# Tuning a minibinder, one side chain after another

The target is the pyridoxamine 5'-phosphate oxidase Alr4036 family FMN-binding domain-containing protein from Flavobacteriaceae.

Target sequence: MLNEILETAKQEIKFGYLKKKHPFRYPSLASLGNTYPNQRTVVLRDTTTDFELLFFTDKRSDKIEDFSKNPMASVLFYHPKKLLQIKVMGKIKIVTSGKVYEDYWSKIQRESKKDFITENPPGTEIANPDEVEYKNNEHHFCLLKLVPTEIEYLQLKRPNHIRAIFKEENNWEGKFLNP

Starting binder: MTEEERRRIERIGRETLEELRGKPKLEMVRRYGAELLREGLINEDYARIILRFLEELARDPEVSEEELIAAAAEIFIAAVASQRADEAREAGDR

Computed backbone of the complex, before any changes:
């Protein structure tokens, strides 16, 4: 049943932040760069009731420049034991203020907040890792919210693989695809 | 879904935790799902899918009773919202 596949995909993705060791905690997030497509591993932090995906980043990072120019994104999840791939495509909203933003910032553990208070932006050249400097009087925390427009499900299994696609434009009605 | 439905789901979660504290976590998630079904907040199809995932979460020793119920509430709220969207879509397509 296609509706059951979509709900299964959503629940498996939520395990990325609900379970400590689930492989969906560390998906790949793709952005549109000037010369190359850009991608990096991110940490899935939460989802909203409307199944928007939430990530934390430094607002000075290269991905913020990419999304400021073009908000289109793709997130790829892979479960190596289940042989399950889920791709979520949509638009990134960059959030740097407001009650939701402040609520997420306040809940970050103190040691993890250090990731957002470095003096220099991510990617700045340093001579060695011990030269990372921190500046406690300001932080560069940024909340990324991916608003899905499309979800693709691929489960490798026998006798037949399952490939399905779900699109917002079709009110999330699914279609089976040839694997 | 309405804000009243959200509050009812949250209340049932709190009541389930208070009643079953110290008992098996599997019993908690099963009771929570059963109460939501009895209250008519969730249909059988969504409840079956959600309970399968919540039971897996309940078996994780790293997840406390409080964390389990908080996660279950959010997951059930999202599922009911999805169910209401499905129902609205079906009504509008006719």
């Amino acid at each position: 049943m296609l509706n059951e596949i979509l709900e299964t995909a959503k629940q498996e993705i939520k395990f990325g932040y609900l379970k400590k060791k689930h492989p969906f905690r560390y998906p790949s997030l793709a952005s549109l760069g000037n010369t190359y497509p850009n991608q990096r591993t991110v940490v899935l932090r939460d989802t909203t009731t409307d199944f928007e995906l939430l990530f934390f980043t430094d607002k000075r990072s290269d991905k913020i420049e990419d999304f400021s120019k073009n908000p289109m994104a793709s997130v790829l999840f892979y479960h190596p034991k289940k042989l399950l791939q889920i791709k979520v495509m949509g638009k990134i909203k960059i959030v740097t203020s407001g009650k939701v933003y402040e609520d997420y910032w306040s809940k970050i553990q103190r040691e993890s907040k250090k990731d957002f208070i470095t003096e220099n932006p991510p990617g700045t050249e340093i001579a060695n890792p011990d030269e990372v400097e921190y500046k406690n009087n300001e932080h560069h925390f940024c909340l990324l919210k991916l608003v899905p427009t499309e979800i693709e499900y691929l489960q490798l299994k026998r006798p037949n693989h399952i490939r399905a696609i779900f699109k917002e434009e079709n009110n999330w009605e699914g279609k089976f695809l040839n694997p | 879904m309405t804000e009243e439905e959200r509050r009812r789901i949250e209340r049932i979660g709190r009541e389930t935790l208070e009643e079953l504290r110290g008992k098996p976590k599997l019993e908690m998630v099963r009771r929570y799902g059963a109460e939501l079904l009895r209250e008519g907040l969730i249909n059988e199809d969504y409840a079956r899918i959600i309970l399968r995932f919540l039971e897996e979460l309940a078996r994780d020793p790293e997840v406390s009773e409080e964390e389990l119920i908080a996660a279950a509430a959010e997951i059930f709220i999202a599922a009911v919202a999805s169910q209401r969207a499905d129902e609205a879509r079906e009504a509008g397509d006719r």

All structures and binding changes here are computed predictions, unconfirmed by measurement.

## The binder's third and fourth helices

Only mutations predicted to improve binding enter the template, the best design so far. Does F53T with A78D qualify?

Prediction: It doesn't; binding drops sharply.

In the starting binder, F53 on helix 3 rests against target T8, Q11, E12 and F15, while A78 on helix 4 grazes target K14 and T49. The candidate cannot be placed reliably on the target. Losing the ring, adding a charge, or both could be responsible.

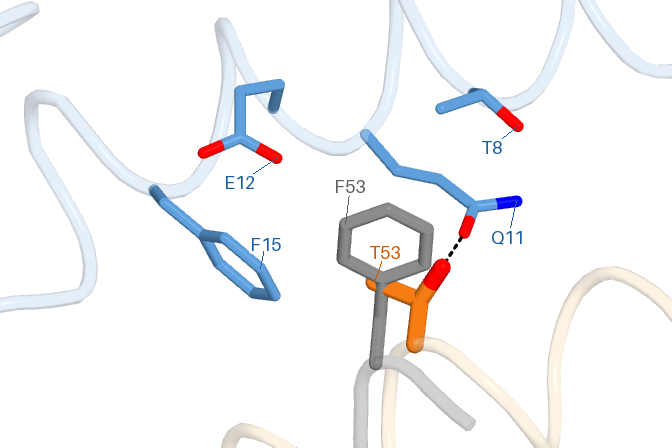
F53T beside target T8, Q11, E12 and F15, with the old side chain gray, the new one orange and target residues blue. Each close-up shows one of several predicted models, with close polar atoms joined by dashes; the text counts only contacts that most of the models share.

Is D86R predicted to improve on the template?

Prediction: Yes, by a large margin.

On helix 4, D86 has no lasting partner, whereas arginine lies against target N3 and hydrogen-bonds to it, probably helped by its longer reach. Binder Y46 also gains a hydrogen bond to N3, and binder E74 engages target K14 and Y17. D86R enters the template.

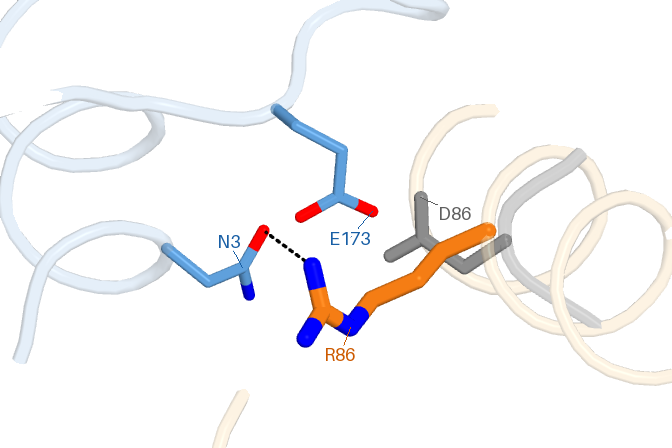
D86R with target N3 and E173.

Are E74R and R89L together predicted to strengthen or weaken binding?

Prediction: Neither; it stays about the same.

Binder E74 forms a salt bridge with target K14 and a hydrogen bond with Y17, but sits near the like-charged D46. Arginine instead pairs with D46 and bonds to the target's T47 backbone, plausibly an even trade. Binder L89 still touches target N171 but lacks arginine's hydrogen bond to its backbone. Neither mutation is kept.

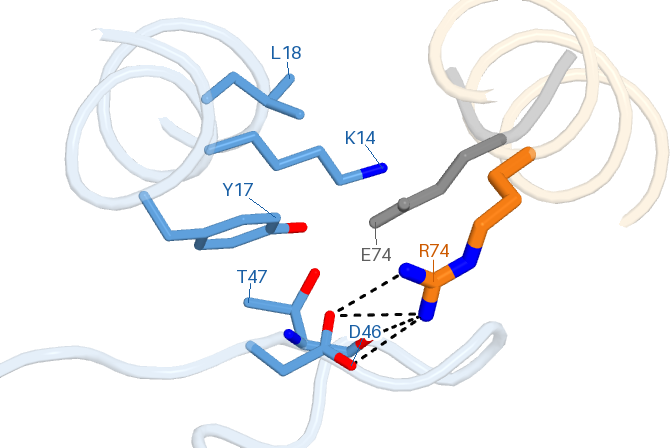
E74R among target K14, Y17, L18, D46 and T47.

## Along the target's N-terminal helix

Had the binder carried Y46N and F53Y, would it be expected to hold on more firmly?

Prediction: No, about as firmly as before.

The shorter N46 loses tyrosine's hydrogen bond to target N3 and scarcely reaches E7. Binder Y53 preserves the ring's packing and adds a hydrogen bond to target E12. The effects may cancel or may each be small, and the template stands.

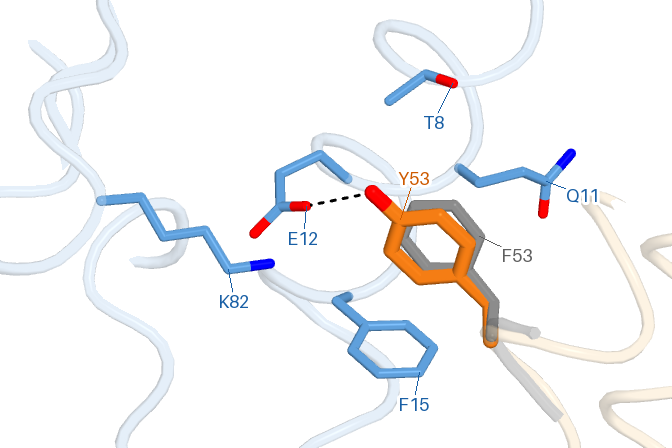
F53Y with target T8, Q11, E12, F15 and K82.

In which direction do D45M and I50T push predicted binding?

Prediction: Upward.

On helix 3, D45 has no stable contact, while methionine settles against target N3 and E4 and removes a negative charge near that glutamate. Binder T50 replaces isoleucine's packing against target Q11 with a hydrogen bond. Either could supply the gain, and both are carried forward.

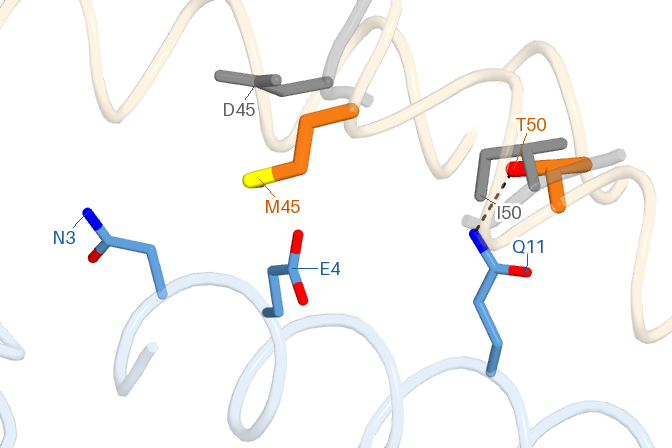
D45M and I50T with target N3, E4 and Q11.

Suppose F53Y alone were added. Would the binder be predicted to become poorer?

Prediction: No, about as good as before.

Tyrosine stays against target Q11, E12 and F15, hydrogen-bonding to E12 but leaving T8. The ring seems to be what counts, with the hydroxyl offering no net benefit. The template retains F53.

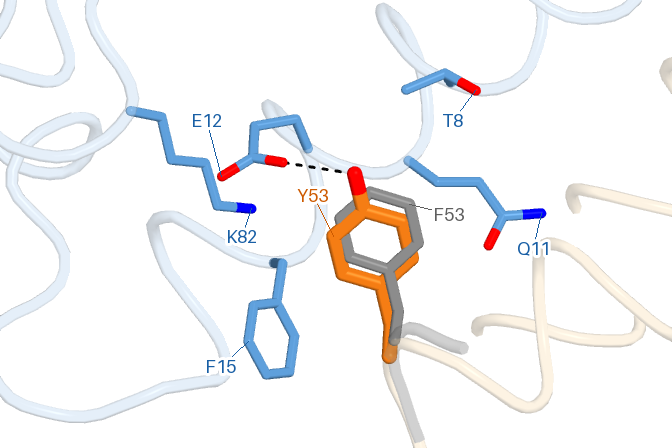
F53Y near target T8, Q11, E12, F15 and K82.

## The binder's first helix

Does R6H earn a place by raising predicted binding?

Prediction: It doesn't; binding is flat.

Binder R6 only brushes target T49, and histidine finds no regular partner. The position appears too peripheral for this swap to matter.

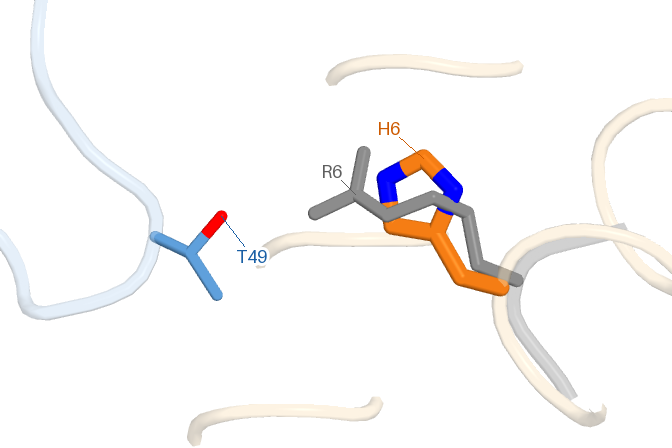
R6H beside target T49.

## Facing the target from E4 to L18

Would R52T with I75Y be a predicted improvement on the template?

Prediction: No, a large step backward.

Threonine gives up the hydrogen bond from binder R52 to target T8. Binder Y75 keeps isoleucine's contacts with target F15 and L18 and bonds to the F15 backbone, while binder E74 stops packing against target Y17. The lost bond or the rigid, bulky ring could be at fault; both mutations are dropped.

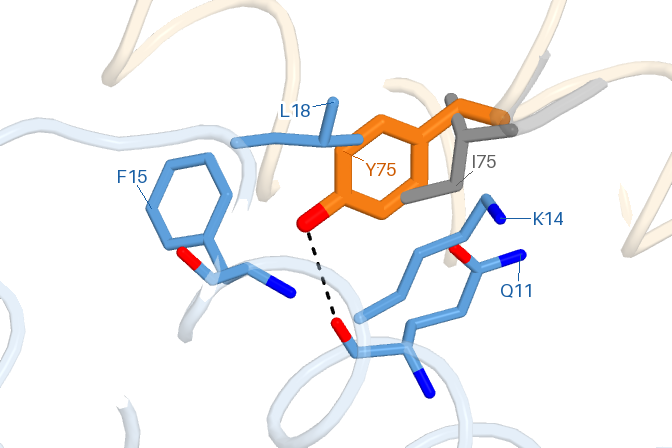
I75Y with target Q11, K14, F15 and L18.

Is I49H predicted to strengthen or weaken binding?

Prediction: It weakens it greatly.

Binder I49 nestles against target E4 and E7. Histidine keeps these contacts and hydrogen-bonds to target T8 and the E4 backbone, but its helix 3 neighbors pay: M45 leaves target N3, R48 loses its salt bridge to E4, and R52 its bond to T8. A polar ring seems to disrupt an arrangement that isoleucine supports, so I49 stays.

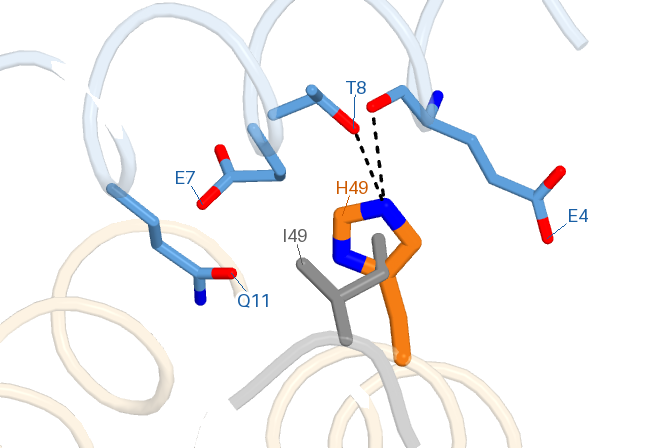
I49H among target E4, E7, T8 and Q11.

With I75M, would the modelled binder grip the target more firmly?

Prediction: Yes, more firmly.

Isoleucine touches target F15 and L18. Methionine extends that contact to Q11 and K14, with a backbone hydrogen bond to Q11, and binder A71 now meets L18. A flexible, unbranched chain probably follows this surface more closely. I75M joins the template.

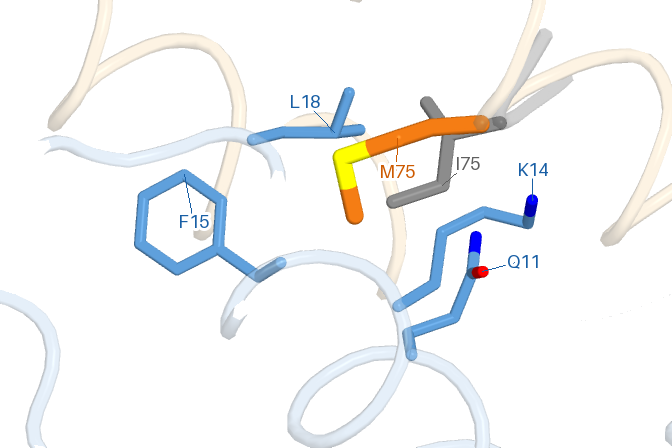
I75M with target Q11, K14, F15 and L18.

Which way does R48K move predicted binding?

Prediction: Nowhere; it stays put.

On helix 3, lysine fails to maintain arginine's salt bridge to target E4, while binder R86 regains a hydrogen bond to target N3. The bridge may be worth little, or its loss may be offset. R48 remains.

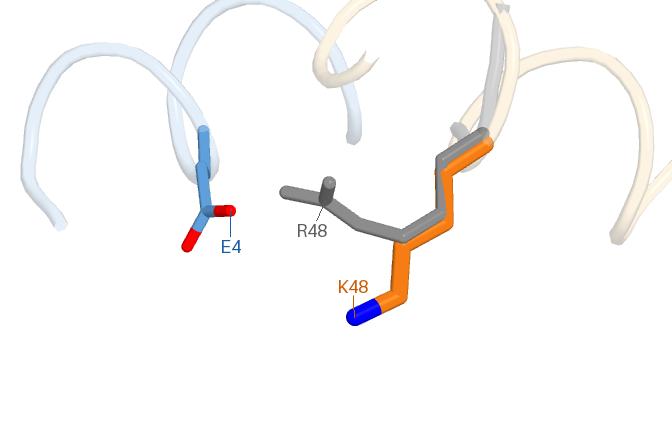
R48K beside target E4.

Suppose L57E were present. Would predicted binding be poorer?

Prediction: Yes, poorer.

On helix 3, L57 leans on target F15 and K19. Glutamate still touches F15 and forms a salt bridge with K19, but binder A71 and M75 lose contact with target L18 and K14, respectively. The bridge may not repay the cost of stripping water from a charge beside F15. The template keeps leucine.

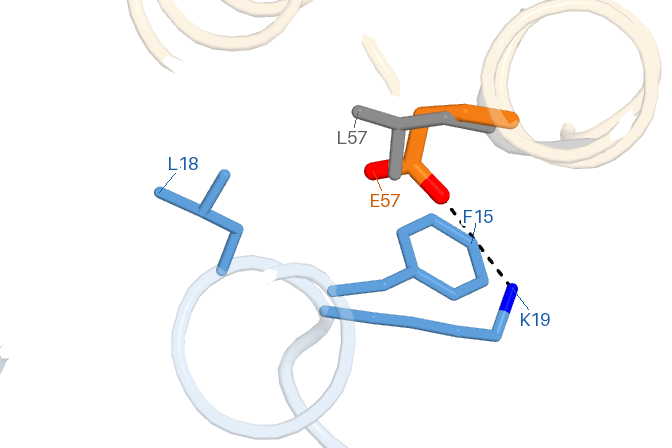
L57E with target F15, L18 and K19.

Does A71M qualify as a predicted gain?

Prediction: It doesn't; binding holds level.

Alanine and methionine both reach target L18 from helix 4. The larger side chain finds no new partner, and binder M75 slips off target K14. Alanine appears sufficient and stays.

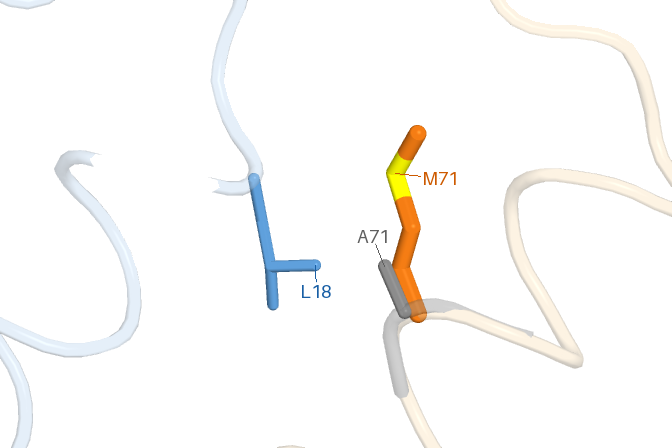
A71M beside target L18.

Is the candidate with I49H and A79Q expected to surpass the template?

Prediction: No, it falls far behind.

On helix 4, A79 hardly reaches target E7 and Q11, whereas glutamine hydrogen-bonds to the former and lies against the latter. Binder H49 bonds to target T8 but loses E7, and the links from binder M45 to target N3, R48 to E4 and T50 to Q11 disappear. Given its earlier result alone, I49H is the likely cause, leaving the value of A79Q unknown. Neither is kept.

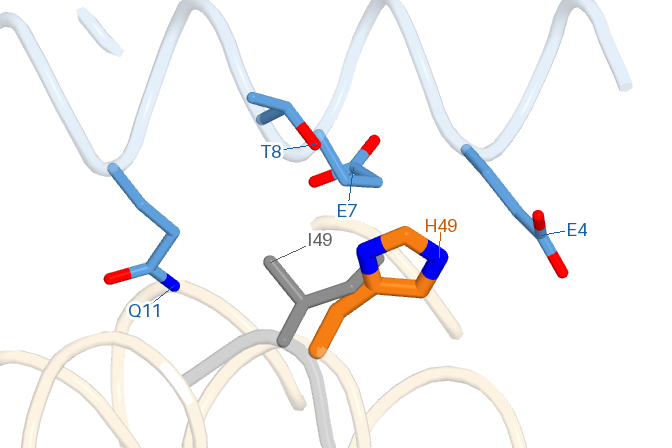
I49H with target E4, E7, T8 and Q11.

## Around the target's K19 loop

Should we expect L57Y to strengthen or weaken binding?

Prediction: Neither; it is roughly unchanged.

Tyrosine preserves leucine's packing against target F15 and K19 and hydrogen-bonds to the L18 backbone. Binder E56 replaces D60 as the salt-bridge partner of K19, and binder A71 and M75 lose some packing. Gains and losses seem to balance, and L57 stays.

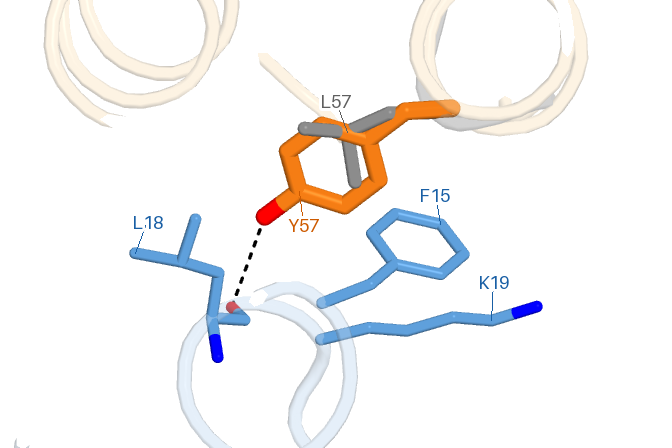
L57Y with target F15, L18 and K19.

Had the template included E56D, would its computed hold be firmer?

Prediction: No, about as firm as before.

Both acids touch target F15 from helix 3, and aspartate adds a salt bridge to target K19. That lysine already pairs with binder D60, which may explain why another partner adds little. The mutation is not adopted.

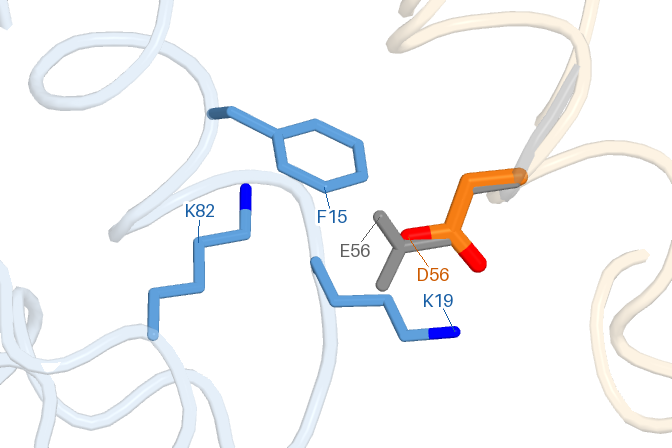
E56D with target F15, K19 and K82.

## What this target wants from a binder

The best design in the series carries D45M, I50T, I75M and D86R. It is predicted to bind far better than the start, and its interface is modelled with confidence.

Final binder: MTEEERRRIERIGRETLEELRGKPKLEMVRRYGAELLREGLINEMYARITLRFLEELARDPEVSEEELIAAAAEMFIAAVASQRAREAREAGDR

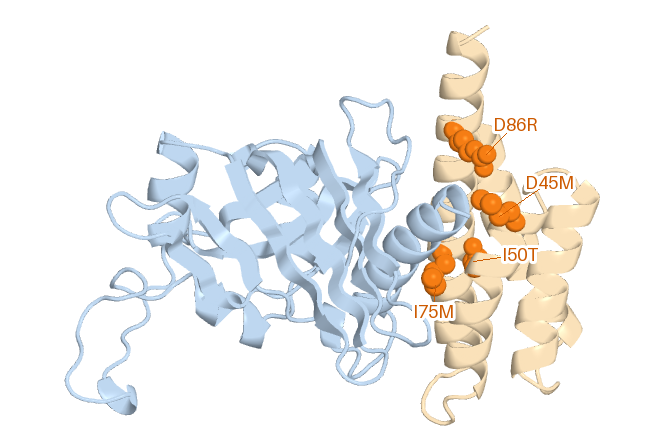
The final complex, with the target pale blue, the binder pale orange and side chains that differ from the start as orange spheres.

The predictions favor laying binder helices 3 and 4 along the target's N-terminal helix, with largely nonpolar side chains at the center: isoleucine at 49 against target E4 and E7, an aromatic ring at 53 and leucine or tyrosine at 57 against target F15, and flexible methionine at 75 spanning target Q11 to L18.

Around this core, they favor arginine at 86 near target N3 and, as a pair, methionine at 45 and threonine at 50. Further polar links join binder E74 to target K14 and Y17, binder S82 to target E7 and K10, and binder D60 to target K19.

They disfavor histidine at 49, glutamate at 57, and the combinations F53T with A78D and R52T with I75Y. A new hydrogen bond or salt bridge often brings no predicted gain here, so weigh each against the packing and neighboring contacts it displaces.